# Antibody Fv mutations against a Bacteroidales thioredoxin family protein

Target sequence: MYNTLTTVQTRAVVLVSSLEEFKSYLNTSLVAVCFTATWSGPCKMYKPIYHKVSEKYTASVCRFLEVDVDESPELAELFNVVKVPTTIIIKNGEVVAQALGILTEAALTELIESYKVK

Starting Fv: VH: QVQLQQPGTDLVKPGASVKLSCKASGYDFTLLAMHWVKQRPGQGLEWIGNIFFGDGKINQNEKFKNKATLTVDKSSSTAYMHLSSLTSEDSAVYYCAILPQGSKYWGQGTTLTVSS VL: DIVMTQSQKFMSTSVGDRVSVTCKASQNIGIAVAWYQQKPGQSPKALIYSASFRRSGVPDRFTGSGSGTDFTLTISDVQSEDLTEYFCEQRYDTPGTFGGGTKLEIK

Structure prediction before any mutation:
């Protein structure tokens, strides 16, 4: 009898579509958010990088979220996201980084390591 | 667009208390913390603490634990800082701010003078 | 508390020069550093966060670098409006703390 362990991979990055759902994650001490769009070539290239880094951390260390700017324009507006992909790092409910464009695996990892709880 | 409005000056006597205000306008603040920062001439900037508009959660510099009390009024989008038992060391410019990134905004600051 | 040290209180420069403002942390803080500009009579304005990420609307002549304990804000092609004060801040640990400031003055 297996439980739903095969869905753990799909829960490493959570697709968020509403402000209320987004707010539910802010109690986590470190949150990464990737603003993306399905029509964006750079987003297609960044997605595997973002997901690969997410696999290095448990949700208790860093929660990785994804927001589609066409599905959730209110979230993109809240963070003044004008270009995709954009990565935002939130520590204890506050934005500590907002990076435009594709981050390398090393750069995204360095952001997480610099702000995670020691 | 986003604006943080603070009164410009306040003059108070030692031993009194004061309540400083910071009115926010221009977007939804439910996900944001209002920060308070003290700036004394020649002594730089000191972080006092923050308070979240959504749930009222407070994070505060231990140095200011017994000096400053932070509150918010969500209906008016106004943050408050109450300073008690004022001394000349409390004379400073006090800023409210949404820190740190994106559309980062600071109020103009309230200049507090504690004069005997 | 993490101490952020800006060892030079004043620096002399000229319009068109390249100048670097430095900041040293009392411990390794990764890249958890922000840089602020403050003009006389005005509130601070954020320029750089996480050591090297420029805030939207900040001119390209402002660049940030460093990690660990040593951080630098570099201004290339200094403009007259840049002759003001700069602060670093760490957000690695609570309480967040600021450097003492570096004022750029005309040579």
């Amino acid at each position: 009898m297996y439980n739903t362990l095969t869905t753990v991979q799909t829960r490493a990055v959570v697709l968020v579509s509403s402000l209320e759902e987004f707010k539910s994650y802010l109690n986590t001490s470190l949150v990464a958010v990737c603003f993306t769009a399905t029509w964006s070539g750079p987003c297609k290239m960044y997605k595997p990088i973002y997901h690969k880094v997410s696999e290095k951390y448990t949700a208790s260390v860093c929660r990785f979220l994804e927001v589609d700017v066409d599905e959730s324009p209110e979230l993109a507006e809240l963070f003044n996201v004008v270009k995709v992909p954009t990565t935002i790092i939130i520590k204890n409910g506050e934005v500590v980084a907002q990076a435009l464009g594709i981050l390398t695996e090393a750069a995204l990892t360095e952001l997480i390591e610099s702000y995670k709880v020691k | 667009q986003v604006q943080l409005q603070q009164p410009g000056t306040d003059l108070v006597k030692p031993g009194a208390s004061v309540k400083l205000s910071c009115k926010a306008s221009g977007y939804d603040f439910t996900l944001l913390a209002m920060h308070w920062v003290k700036q004394r001439p020649g002594q730089g900037l000191e972080w006092i603490g923050n308070i979240f508009f959504g749930d009222g959660k407070i994070n505060q510099n231990e140095k200011f634990k017994n000096k400053a009390t932070l509150t918010v009024d969500k209906s008016s989008s106004t943050a408050y800082m109450h300073l008690s038992s004022l001394t000349s060391e409390d004379s400073a410019v006090y800023y409210c701010a949404i820190l740190p990134q994106g559309s980062k905004y600071w109020g103009q600051g309230t200049t507090l003078t504690v004069s005997s | 508390d993490i101490v952020m040290t800006q060892s030079q209180k004043f620096m002399s420069t000229s319009v068109g020069d390249r100048v670097s403002v430095t900041c040293k942390a009392s411990q390794n803080i990764g890249i958890a550093v922000a840089w602020y500009q403050q003009k006389p009579g005005q509130s601070p304005k954020a320029l750089i966060y996480s050591a090297s990420f420029r805030r939207s609307g900040v001119p390209d002549r402002f660049t940030g670098s460093g990690s660990g304990t040593d951080f630098t804000l570099t201004i290339s092609d200094v403009q007259s409006e840049d002759l003001t004060e700069y602060f670093c801040e760490q957000r690695y640990d609570t309480p967040g703390t600021f450097g003492g400031g570096t004022k750029l003055e005309i040579k």

The site spans a strand region of the target around E94–A99, helical residues K23, L26, L78 and F79 on one side, and the E110–Y115 helix on the other. In the starting model, VH faces L26, L78 and E94, while VL covers V96–A99 and the E110–Y115 helix.

Numbering is sequential along each chain. Binder residues are marked VH or VL, and unmarked residues belong to the target. Nothing here is measured in a laboratory: all structures are modelled, and each effect is called from the predicted interface. Every trial is compared with the current lead, initially the starting Fv.

## Trial 1: VH H35R

With VH H35R in place, the binder is predicted to outperform the starting Fv. The CDR-H1 histidine hydrogen-bonds to E94, whereas arginine forms a salt bridge, and this charge pairing probably explains the gain. Elsewhere, VH F52 reaches N27, VH P100 meets F79 and VH Q101 bonds to the L78 backbone, while VL Y49 loses its bond to the Q98 backbone. The variant becomes the current lead.

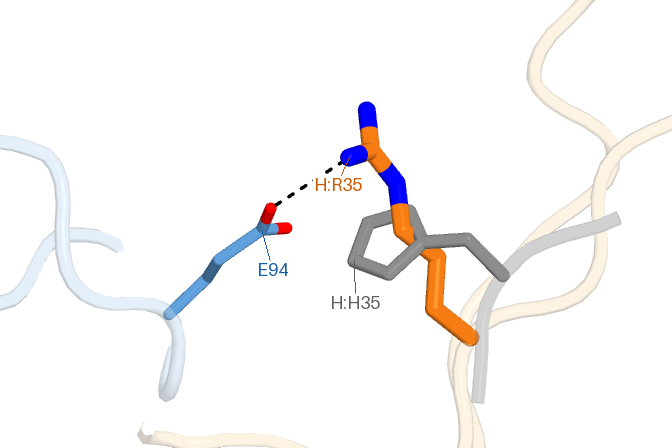
VH H35R beside E94, with the old side chain in gray, the new one in orange and target residues in blue. Only one of the repeated predictions is pictured each time, with dashes for its possible hydrogen bonds; the text goes by what most predictions agree on, which may be fewer bonds.

## Trial 2: VH L99I

There is reason to expect that VH L99I makes binding neither stronger nor weaker. Both isomers lie against G93 and E94 from CDR-H3, so moving the side-chain branch appears to matter little. Leucine stays.

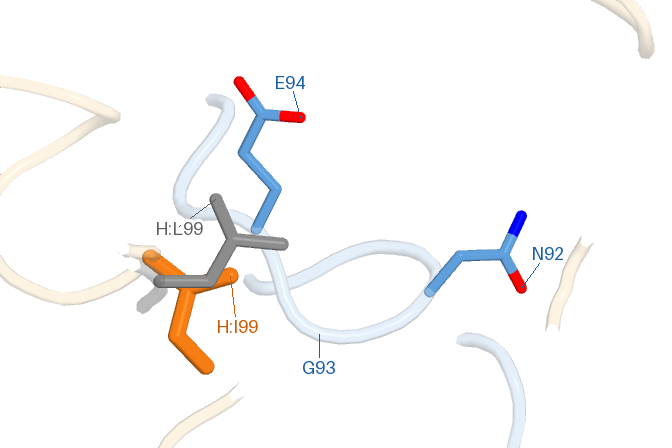
VH L99I with N92, G93 and E94.

## Trial 3: VL I31Y

If VL I31Y is applied, predicted binding drops sharply. The CDR-L1 isoleucine rests against E110 and L111, and its backbone hydrogen-bonds to S114. With tyrosine, the complex cannot be modelled reliably. The ring may be too large for this spot against the helix, and the mutation is dropped.

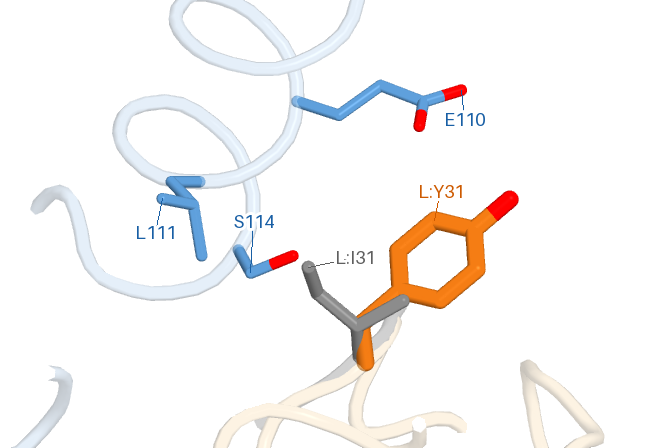
VL I31Y with E110, L111 and S114.

## Trial 4: VH T30F

VH T30F boosts predicted binding. Threonine at this CDR-H1 position touches and hydrogen-bonds to K23. Phenylalanine gives up that bond but contacts L19, F22, K23, L26 and F79, and covering this largely nonpolar patch plausibly outweighs the loss. VH L32 also gains contact with L26 and G93, while VH L31 leaves K23. The mutation joins VH H35R in the current lead.

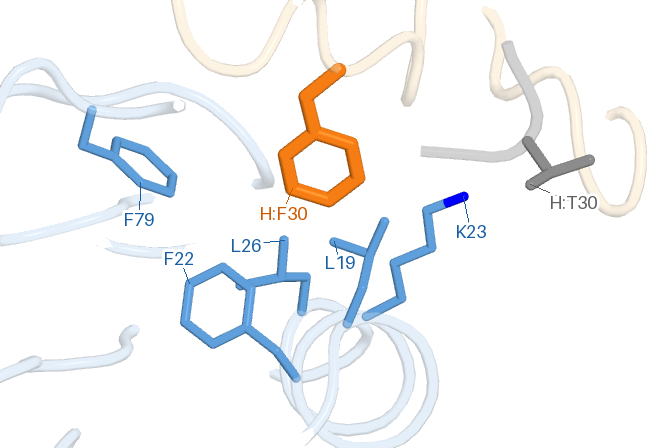
VH T30F with L19, F22, K23, L26 and F79, the old binder laid onto the new pose.

## Trial 5: VH F30Y + VL F53Y

Once VH F30Y + VL F53Y is in the sequence, expected affinity is about unchanged. VH Y30 leaves the phenylalanine's patch to lie against E77 and L78, hydrogen-bonding to E77. In CDR-L2, VL Y53 keeps A99 and L111 but loses L103. VH F29 picks up L19, and VL R91 adds contact with E94. New contacts may offset lost ones, but the effects of the two hydroxyls cannot be separated. Both phenylalanines stay.

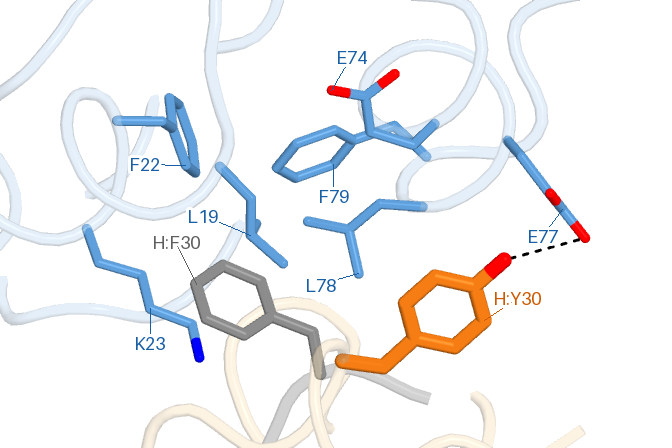
VH F30Y with L19, F22, K23, E74, E77, L78 and F79.

## Trial 6: VL S50Y

Modeling suggests that, upon VL S50Y, the binder loses much of its affinity. The CDR-L2 serine hydrogen-bonds to the V96 backbone and to Y115, against which it also sits. The tyrosine variant has no dependable binding geometry, probably because its hydroxyl lies too far out to replace those bonds and its ring crowds the site. Serine is retained.

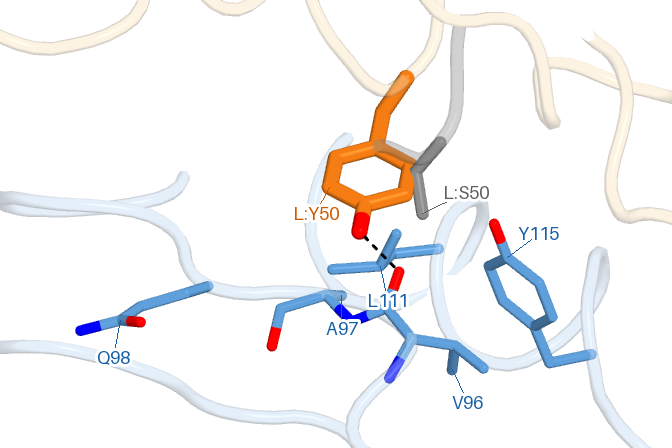
VL S50Y with V96, A97, Q98, L111 and Y115.

## Trial 7: VL I29V

With VL I29V in place, the binder is predicted to match the current lead. Either residue only grazes S114 from CDR-L1, so shortening the side chain probably removes little from the interface. The mutation is not adopted.

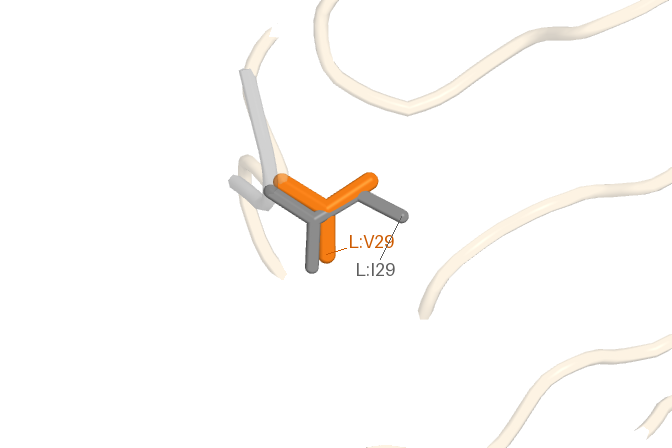
VL I29V, with no target residue close enough to be drawn.

## Trial 8: VL S50Q

There is reason to expect that VL S50Q makes binding much weaker. The serine's bonds to V96 and Y115 give way to an uncertain placement of the Fv. Glutamine can also donate and accept hydrogen bonds, so its extra length is the likelier problem. The current lead is unchanged.

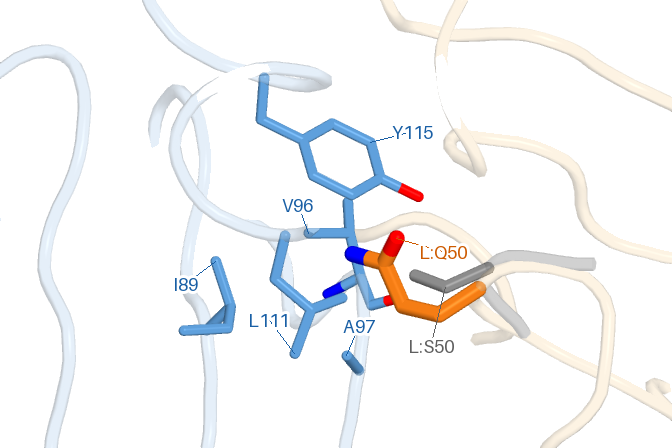
VL S50Q with I89, V96, A97, L111 and Y115, the variant laid onto the earlier design's pose.

## Trial 9: VL Y92S

If VL Y92S is applied, predicted binding stays roughly flat. The CDR-L3 tyrosine lies against S114 and K118, with its backbone bonded to K91. Serine keeps that bond and hydrogen-bonds to K118 and the S114 backbone, while VH N50 gains a bond to the N92 backbone. Polar contacts seem to compensate for the ring. Tyrosine stays.

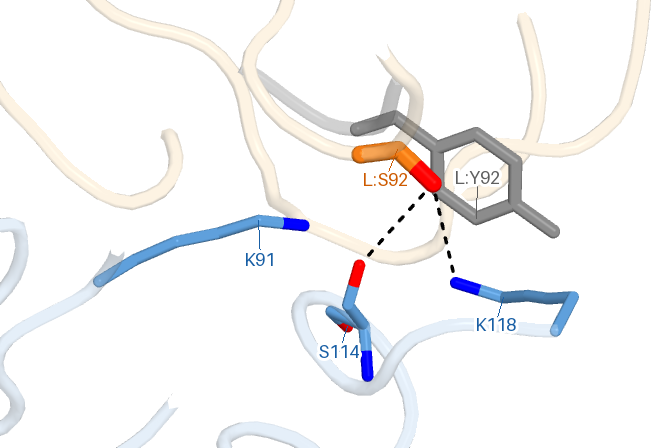
VL Y92S with K91, S114 and K118.

## Trial 10: VL S50I

VL S50I greatly reduces predicted binding. Isoleucine has no hydroxyl for the serine's bonds to V96 and Y115, and no trustworthy complex emerges. Aromatic, polar and aliphatic replacements all fare poorly and are all larger than serine, which suggests a tight space suited to a small hydrogen-bonding residue. The mutation is discarded.

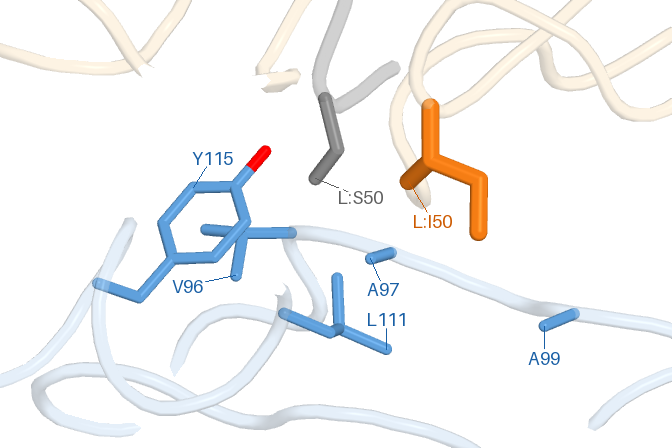
VL S50I with V96, A97, A99, L111 and Y115.

## Trial 11: VH R35G

Once VH R35G is in the sequence, expected affinity is far lower. Glycine removes the side chain that forms the salt bridge with E94, and the bound arrangement becomes uncertain. Together with the histidine result, this suggests that the position needs to reach E94, preferably with a positive charge. Arginine is kept.

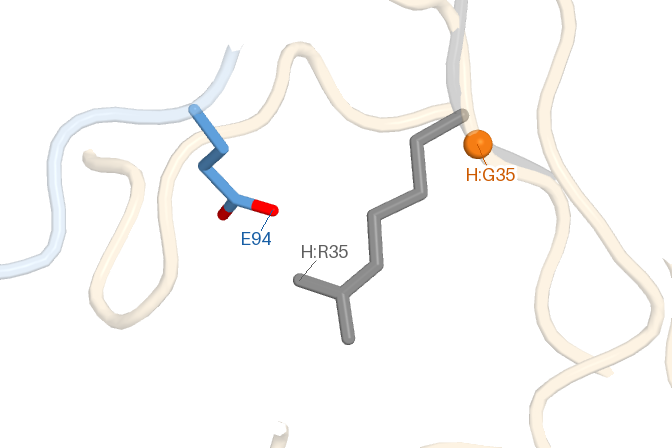
VH R35G with E94, the variant laid onto the earlier design's pose.

## Trial 12: VL Y92R

Modeling suggests that, upon VL Y92R, the binder roughly retains its affinity. Arginine preserves the backbone bond to K91 and the contact with S114, and adds a bond to the S114 backbone, but brings a like charge near K118. VH F30 loses L19, F22 and F79, while VH L31 gains K23 and L78 and VH A33 forms a backbone bond with G93. The tolerance of VL position 92 may reflect a K91 bond that needs no particular side chain. The current lead stands.

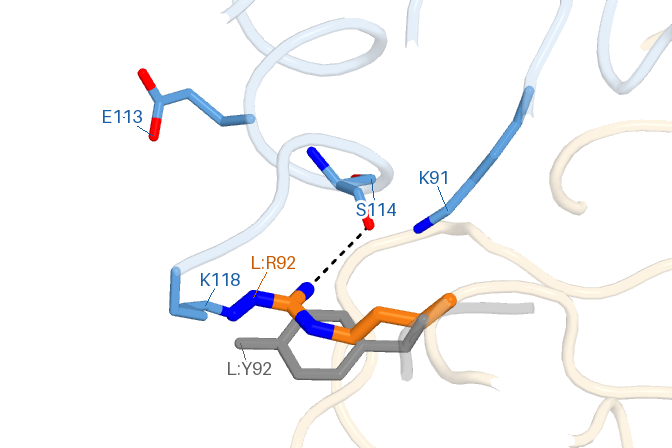
VL Y92R with K91, E113, S114 and K118.

## Trial 13: VL I31D

If VL I31D is applied, predicted binding falls steeply. The isoleucine's contacts with E110 and L111 are replaced by no credible docking arrangement. Aspartate would put a negative charge beside E110 and offer little nonpolar surface to L111. Since tyrosine is also disfavored, both shape and hydrophobicity probably matter, and isoleucine stays.

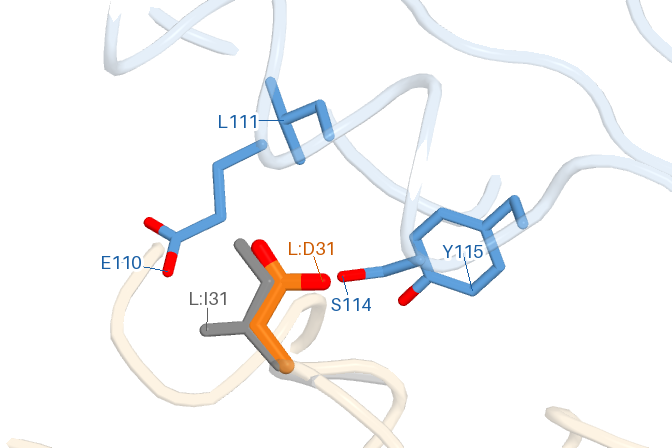
VL I31D with E110, L111, S114 and Y115, the variant laid onto the earlier design's pose.

## Trial 14: VH Q101F

VH Q101F reduces predicted binding. The CDR-H3 glutamine contacts F79, whereas phenylalanine contacts L78 instead, and VH F30 loses F22 and F79. The added ring may disturb the existing fit around F79 more than it contributes. Glutamine is retained.

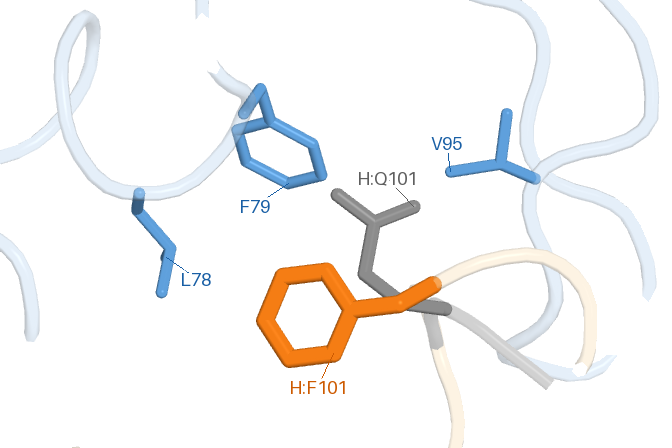
VH Q101F with L78, F79 and V95.

## Trial 15: VL G30R + VL Y49Q

Once VL G30R + VL Y49Q is in the sequence, expected affinity is higher. In CDR-L1, glycine only brushes S114, while arginine lies along E110, E113 and S114 and forms a salt bridge with E110. In the framework, tyrosine covers V95, V96 and A97, while glutamine keeps V96 and hydrogen-bonds to the V95 backbone. VL S56 gains a bond to N80, and VH F30 loses L19. Charge pairing and backbone bonding are both plausible contributors, but neither mutation is tested alone. Both are carried forward.

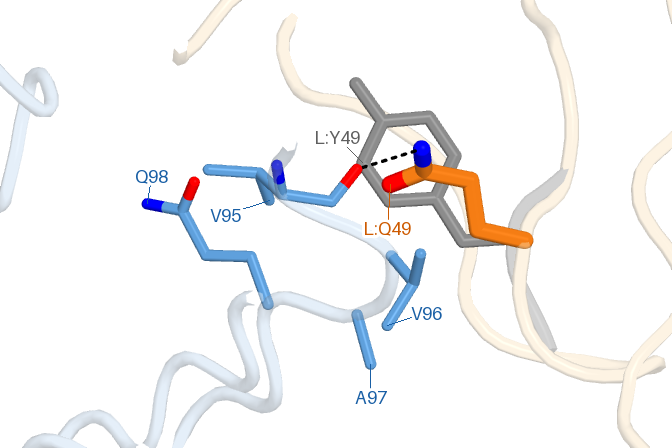
VL Y49Q with V95, V96, A97 and Q98.

## Final design

The best design carries VH T30F + VH H35R + VL G30R + VL Y49Q. Its interface is modelled with confidence, and its predicted binding is far better than that of the starting Fv.

Final Fv: VH: QVQLQQPGTDLVKPGASVKLSCKASGYDFFLLAMRWVKQRPGQGLEWIGNIFFGDGKINQNEKFKNKATLTVDKSSSTAYMHLSSLTSEDSAVYYCAILPQGSKYWGQGTTLTVSS VL: DIVMTQSQKFMSTSVGDRVSVTCKASQNIRIAVAWYQQKPGQSPKALIQSASFRRSGVPDRFTGSGSGTDFTLTISDVQSEDLTEYFCEQRYDTPGTFGGGTKLEIK

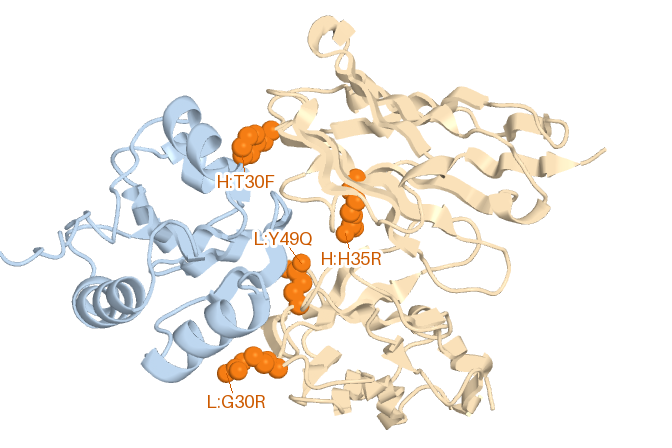
The final complex, with the target in pale blue, the binder in pale orange and side chains that differ from the start as orange spheres.

## What the target wants from a binder

The predictions favor a positive side chain reaching E94, supplied by VH R35 and accompanied by VL R91. They favor a small hydroxyl-bearing residue at VL position 50, bonded to the V96 backbone and Y115, and a medium-sized aliphatic residue at VL position 31, against E110 and L111. An aromatic ring suits VH position 30, although its partners shift between models and are K23 and L78 in the final one. VL R30, facing the acidic E110 and E113, and VL Q49, bonded to the V95 backbone, are supported only as a pair.

VL position 92 tolerates varied chemistry, and VL position 29 and VH position 99 accept conservative swaps, all without predicted gain. The predictions argue against enlarging VL S50, placing tyrosine or aspartate at VL position 31, removing the VH R35 side chain, or putting phenylalanine at VH position 101.